Shaping a minibinder against ribosome-binding factor A

The surface covered by the binder, on ribosome-binding factor A from Thermosulfidibacter takaii, had two chemical characters. On one side lay a helical stretch rich in charged residues, mostly acidic. Beside it, strands and loops presented a largely nonpolar patch, bordered by another helix.

Target sequence: MMKGYKRTDRLAELIREEIADILISGSVKDLDIGFVTITRVKVSADLSFADVYFSVLDGSWDYTKQQLEMHRVEIQSYIGRDLRLKRLPKLRFFEDRSLEHVERIETLLKRIKDEEECS

Starting sequence of the 71-residue minibinder: SIIEIARQLFEAILEKVESNPGVDSSEVMKLLFLILIVAHELVPESEKQELKDLYKEYAQKVLRVLKRRRQ

Predicted starting complex, target first:
């Protein structure tokens, strides 16, 4: 019936998908980063902040974070336009190094398989 | 080959997403990237760009399916 009850979770999902799309498509010119994925977004209860967790394939984590923060306003502009939002939470970027191990890939595959079987 | 294995995994994930509307989008995108990480360590340098292009193709396809469903 209602996914609107958890408004911040829905917004977090929309933001995650939009940032991923922006980064893959190369929409932000001069954003000099390697291959990056957005693993999680968490929107604060008062909608003031969106905490964006990212992982890096190759290259410098510090440099990638610096580039994302330097282009924060432009990234926010694309998200606001694409989602037609009058007010967008301020983005804050955090490293997510949890994807560095083969053992984690096995765990994720099992989790997806378990969700399929529980249907 | 590693590229062929990665392609088969990406294809299987795309097919699962297309056929199963209940799939968690964050977990799917994470899985695509993990496959990229593992395969990137295993392929020779001359194949790394091909692998990255393959990942980009499937990540975009998966994202389009996921975004279409939120309408």

All structures and binding outcomes described here were computed, not measured.

At the start, the binder's second helix laid Phe33 against the target's Phe35, Val36, Thr37, Ser55, Val56 and Leu57. Its third helix ran past target Ile24 and placed Lys67 and Arg70 among the target's acidic Glu17, Glu18 and Asp21. Each trial mutated the running best, initially this design, and only improvements were carried forward.

In the first trial, the Asn20Tyr, Ser26Glu, Phe33Gln and Lys52Met variant, modelled with the target, was seemingly a weaker binder. Gln33 hydrogen-bonded to target Arg16 and the backbone of Ile38, but kept only Thr37 among the ring's packing partners. Met52 lost the lysine's contact with target Leu57 and its salt bridge to Asp58, while Glu26 only grazed the target. The new hydrogen bonds may have been a poor exchange for broad nonpolar packing.

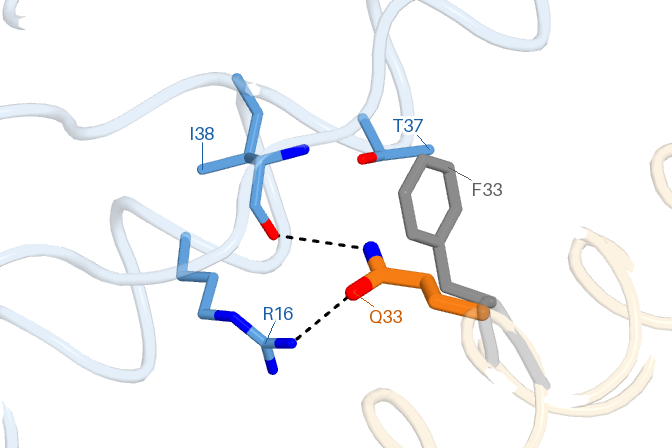
Phe33Gln with the old binder laid onto the new pose, showing the old side chain in gray, the new in orange, and target Arg16, Thr37 and Ile38 in blue. In every panel, a dashed line is a polar contact in that particular model; only those that persist from model to model count as bonds in the text.

The binder bearing Phe33Met, Gln60Ala, Lys67Phe and Arg70Leu was predicted to stick far worse than the running best. It could not be placed reliably, so its contacts were unknown. The mutations removed both the aromatic ring and two positive charges facing the acidic helix, and either loss could have contributed.

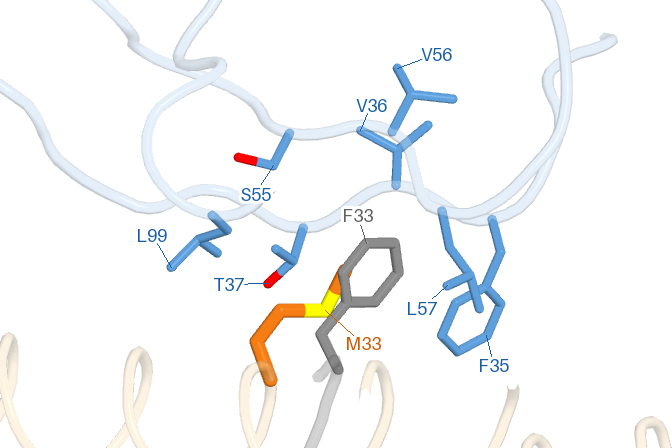
Phe33Met with target residues including Phe35, Thr37 and Leu57.

Compared with the running best, the binder carrying Lys30Phe showed a loss of predicted affinity. The lysine, in the second helix, had rested on target Thr39, whereas the ring met Leu99 and Leu108. Nearby, binder Phe33 traded target Val56 for Leu99, which binder Leu34 no longer touched. The added ring apparently rearranged the packing without improving it.

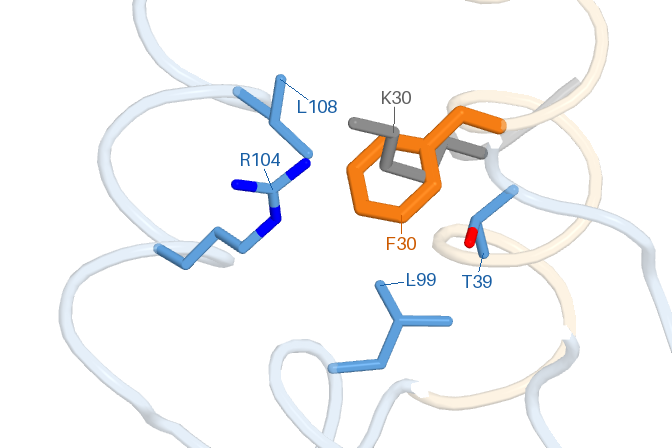
Lys30Phe with target Thr39, Leu99, Arg104 and Leu108.

The Asn20Tyr variant, modelled in the complex, was seemingly no different as a binder. Neither side chain at this loop position kept a lasting contact with the target. The first trial's loss therefore probably arose among its other three mutations.

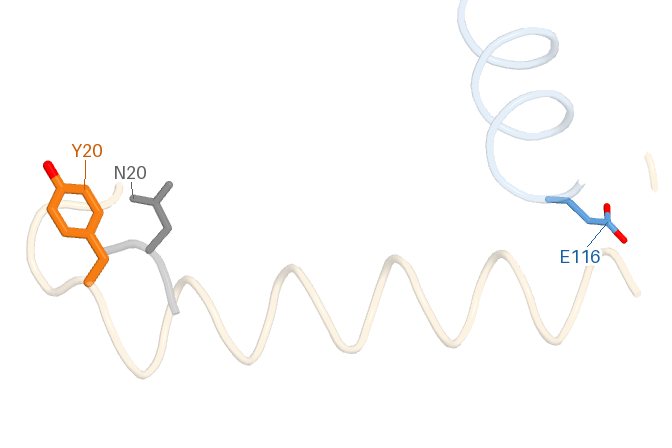
Asn20Tyr with target Glu116.

The binder bearing Ser26Ala and Gln60Leu was predicted to stick better than the running best, and replaced it. Ala26 lay against target Arg16, as the serine had. In the third helix, Leu60 kept the glutamine's contact with target Ile24 and added Ser25. A nonpolar side chain plausibly suited the isoleucine better, although alanine also favors a helix, and the trial did not separate the two effects.

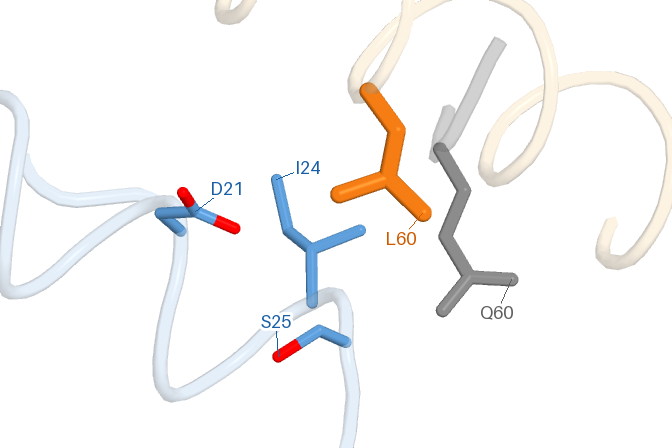
Gln60Leu with target Asp21, Ile24 and Ser25.

Against this new running best, the binder carrying Val28Thr showed a gain in computed affinity, and the mutation was kept. Neither residue at this second-helix position touched the target consistently. Binder Lys67 gained a contact with target Glu17 some distance away, but the contacts offered no clear explanation.

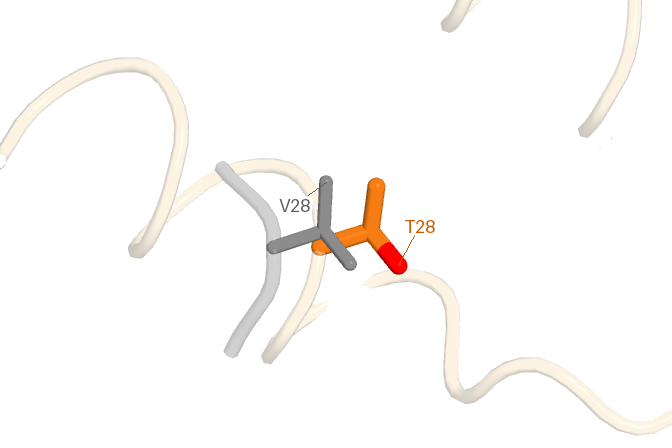
Val28Thr, with no target residue near enough to draw.

Modelled with the target, the Lys52Val and Arg64Val variant appeared to be a weaker binder. Each mutation removed a third-helix salt bridge present in the running best, from Lys52 to target Asp58 and from Arg64 to target Asp21. Val52 retained target Phe35 but not Leu57, Val64 found no regular partner, and binder Tyr55 came away from Phe35. Valine presumably lacked the reach and charge useful at one or both sites.

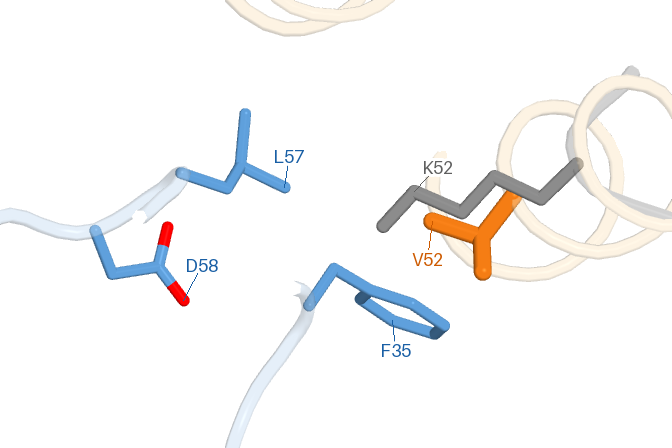
Lys52Val with target Phe35, Leu57 and Asp58.

The binder bearing Leu36Ile and Tyr55His was expected to hold the target less well than the running best. Its partners were unchanged: residue 36 still met target Phe35 and Leu57, and residue 55 still met Phe35. Histidine's smaller, more polar ring may have covered the phenylalanine less effectively, or isoleucine's branching may have suited the helix less well.

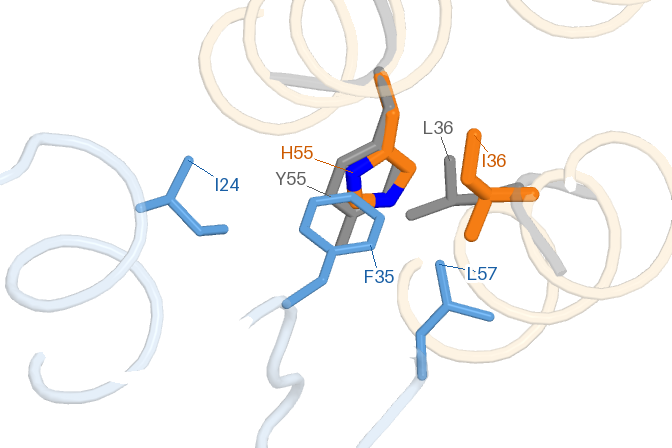
Leu36Ile and Tyr55His with target Ile24, Phe35 and Leu57.

Relative to the running best, the binder carrying Val38Ala showed essentially no change in predicted affinity, and was not kept. The valine, in the second helix, had only brushed target Glu106, while alanine settled against Ile105 and Glu106. The binder's first helix also reached target Ile112 and Lys113. Extra contact along this edge seemed to be worth little.

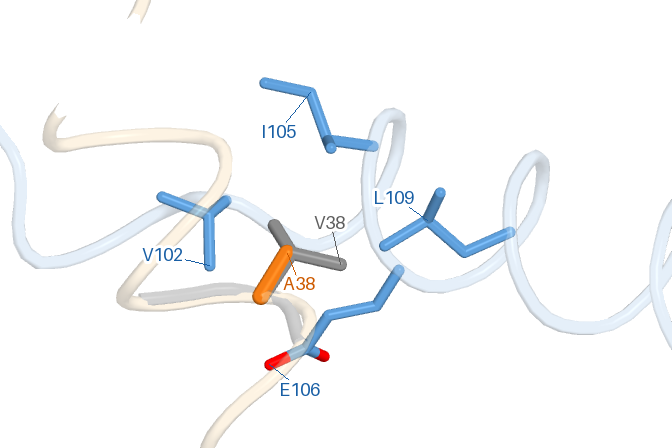
Val38Ala, with the old binder laid onto the new pose, beside target Val102, Ile105, Glu106 and Leu109.

The Tyr55Met, Ala59Met, Leu60Tyr and Lys67Arg variant was, as modelled, a much weaker binder. Along the third helix, Met55 still touched target Phe35, Met59 reached Ile24 and Phe35, and Arg67 preserved the salt bridges to Glu18 and Asp21. However, binder positions 60, 67 and 33 lost target Ser25, Glu17 and Val36, respectively. These modest changes did not readily explain so large a drop, though crowding around Ile24 and removal of the ring at 55 were possible causes.

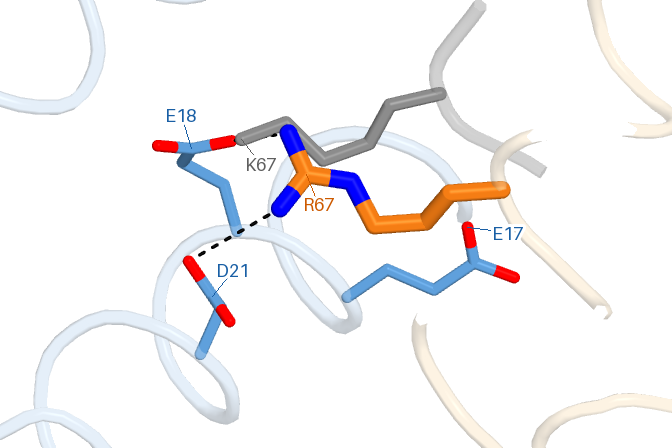
Lys67Arg with target Glu17, Glu18 and Asp21.

The binder bearing Leu34Ile, Lys56Glu, Ala59Ile and Leu66Glu was predicted to stick far worse than the running best. Ile34 met target Leu99, and Glu56 and Ile59 both lay against Ile24. Where Leu66 had skimmed target Glu17, however, Glu66 brought a like charge close to it, and binder Leu63 and Lys67 lost their contacts with that residue. Repulsion from the acidic helix was a reasonable explanation, though it was not tested alone.

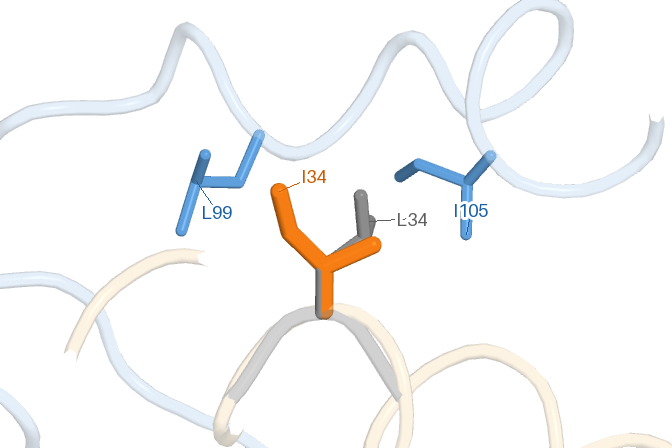
Leu34Ile, with the old binder superimposed on the new pose, beside target Leu99 and Ile105.

In comparison to the running best, the binder carrying Met29Ile, Leu60Val, Arg64Met and Lys67Ala showed a large loss of computed affinity. No dependable bound arrangement emerged. The mutations shortened the side chain facing target Ile24 and Ser25 and removed charges paired with Glu18 and Asp21, which may have loosened the third helix's hold.

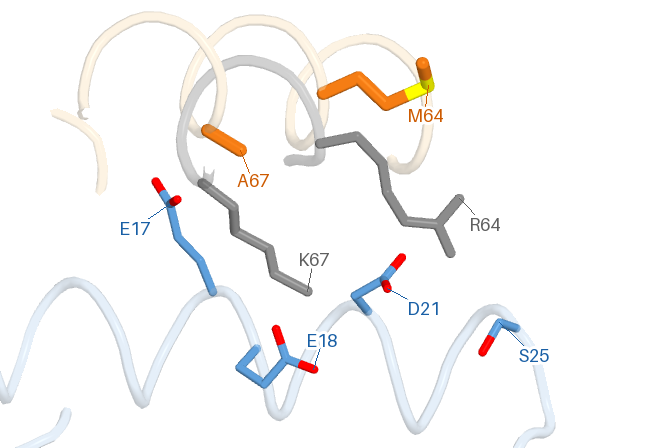
Lys67Ala and Arg64Met with target Glu17, Glu18, Asp21 and Ser25.

The Ser25Tyr and Leu36Ile variant, modelled in the complex, seemed a far weaker binder. The binder's Ser25, early in the second helix, had hydrogen-bonded to target Arg16 and Glu17, whereas tyrosine merely lay against them. Binder Ala26, Lys30 and residue 36 lost target Arg16, Thr39 and Phe35, respectively. The bulky ring may have wedged this helix outward, but Leu36Ile had appeared in an earlier loss and could have shared responsibility.

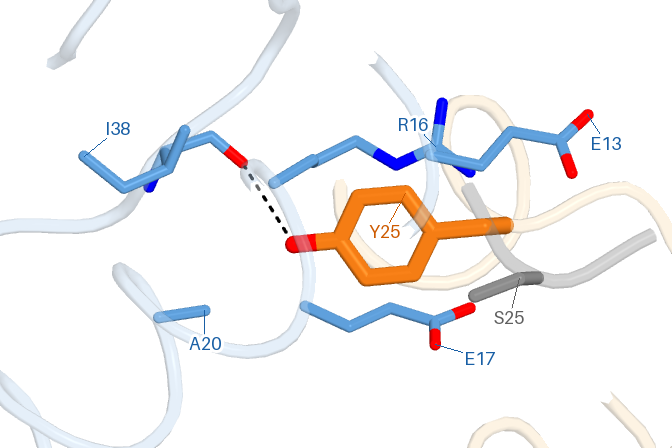
Ser25Tyr with target residues including Arg16, Glu17 and Ala20.

The binder bearing Leu60Asn alone was predicted to stick less well than the running best. Leucine had covered target Ile24 and Ser25, while the polar asparagine scarcely reached Ile24. This supported the inference that nonpolar packing at position 60 was useful.

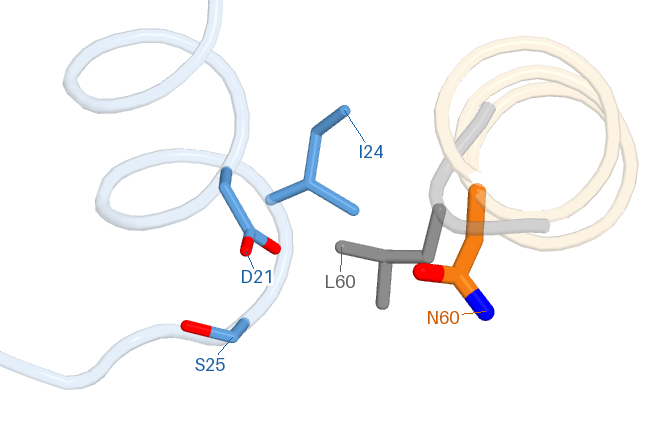
Leu60Asn with target Asp21, Ile24 and Ser25.

The binder carrying Ile5Glu, Ile37Met, Tyr55Trp and Leu66Asn showed a gain in predicted affinity over the running best, and all four mutations were carried forward. Trp55 spanned target Ile24 and Phe35, where tyrosine had met only Phe35. Position 5 remained outside the interface, Met37 kept target Leu57, and Asn66 stayed at the fringe of Glu17. Binder Lys67 lost its contact with Glu17 and its salt bridge to Asp21. The larger ring was a plausible source of the gain, but this trial did not isolate it.

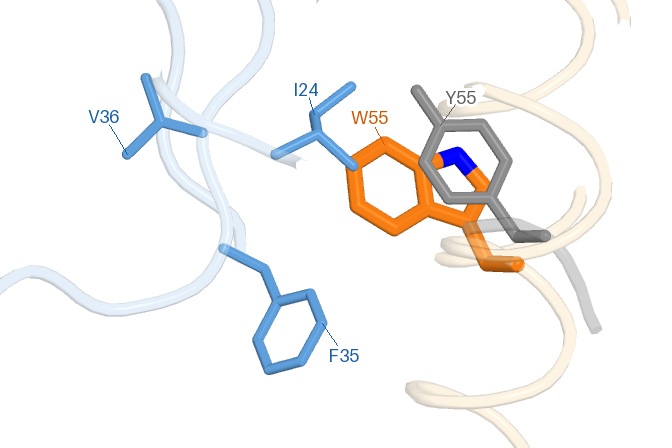
Tyr55Trp with target Ile24, Phe35 and Val36.

The Leu34Ile and Glu41Ala variant, as modelled, bound about as well as the running best and was not retained. In the second helix, residue 34 exchanged target Ile105 for Leu99, Ala41 gained a contact with Glu106, and Val38 lost Ile105. Reshuffling this edge again seemed to matter little, and Leu34Ile looked less likely to have caused the earlier large loss involving it.

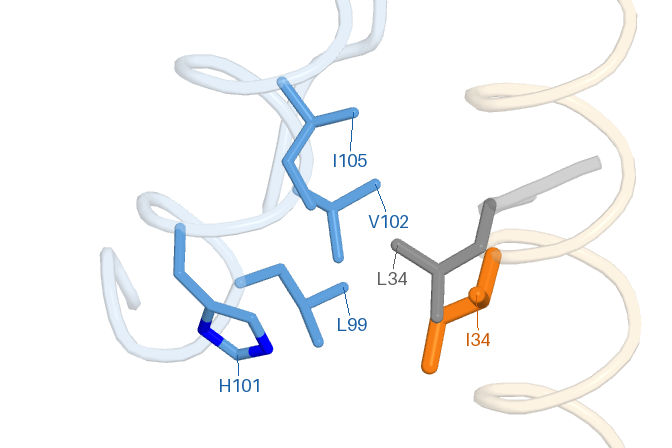
Leu34Ile with target Leu99, His101, Val102 and Ile105.

The binder bearing the reversion Trp55Tyr was predicted to stick worse than the running best. Tyrosine kept target Phe35 but gave up Ile24. With its three companion mutations still in place, this isolated a contribution from tryptophan, probably because its broader ring bridged both nonpolar residues.

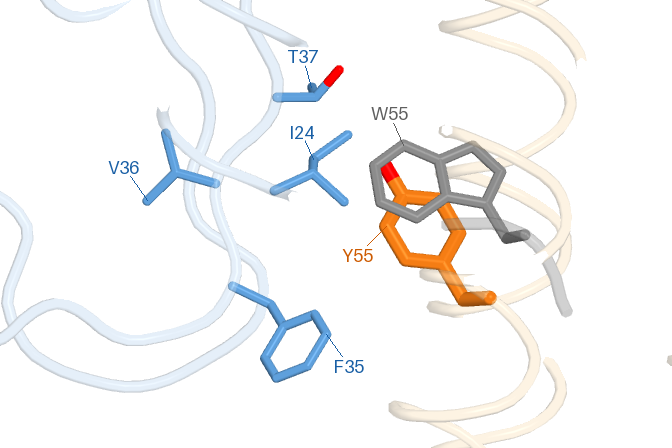
Trp55Tyr with target Ile24, Phe35, Val36 and Thr37.

The best design overall carried Ile5Glu, Ser26Ala, Val28Thr, Ile37Met, Tyr55Trp, Gln60Leu and Leu66Asn. Its interface was modelled with confidence, and it was predicted to bind far better than the start.

Final sequence: SIIEEARQLFEAILEKVESNPGVDSAETMKLLFLILMVAHELVPESEKQELKDLWKEYALKVLRVNKRRRQ

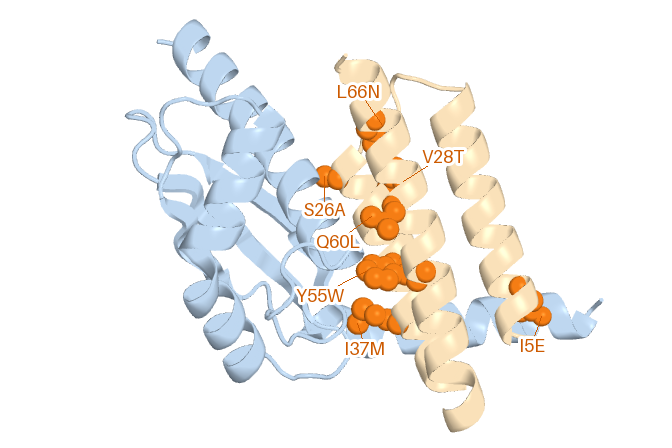
The whole final complex, with the target pale blue, the binder pale orange and the side chains that differ from the start as orange spheres.

The predictions favored a binder that covered the target's Ile24, Phe35 and Leu57 with well-fitted nonpolar side chains. Single mutations supported tryptophan at binder position 55 and leucine at 60, along with lysine over phenylalanine at 30 and, for unclear reasons, threonine at 28. Combined mutations suggested, less firmly, keeping phenylalanine at 33, leucine at 36 and a small hydrogen-bonding residue at 25. They also favored long, positive side chains at 52, 64, 67 and 70, the last three facing the target's Glu17, Glu18 and Asp21.

The predictions argued against smaller polar residues at binder positions 55 and 60 and, more tentatively, against bulk at 25, a negative charge at 66 and removal of the third helix's positive charges. The substitutions tried at 20, 34, 38 and 41 offered no predicted advantage, even when they added contacts.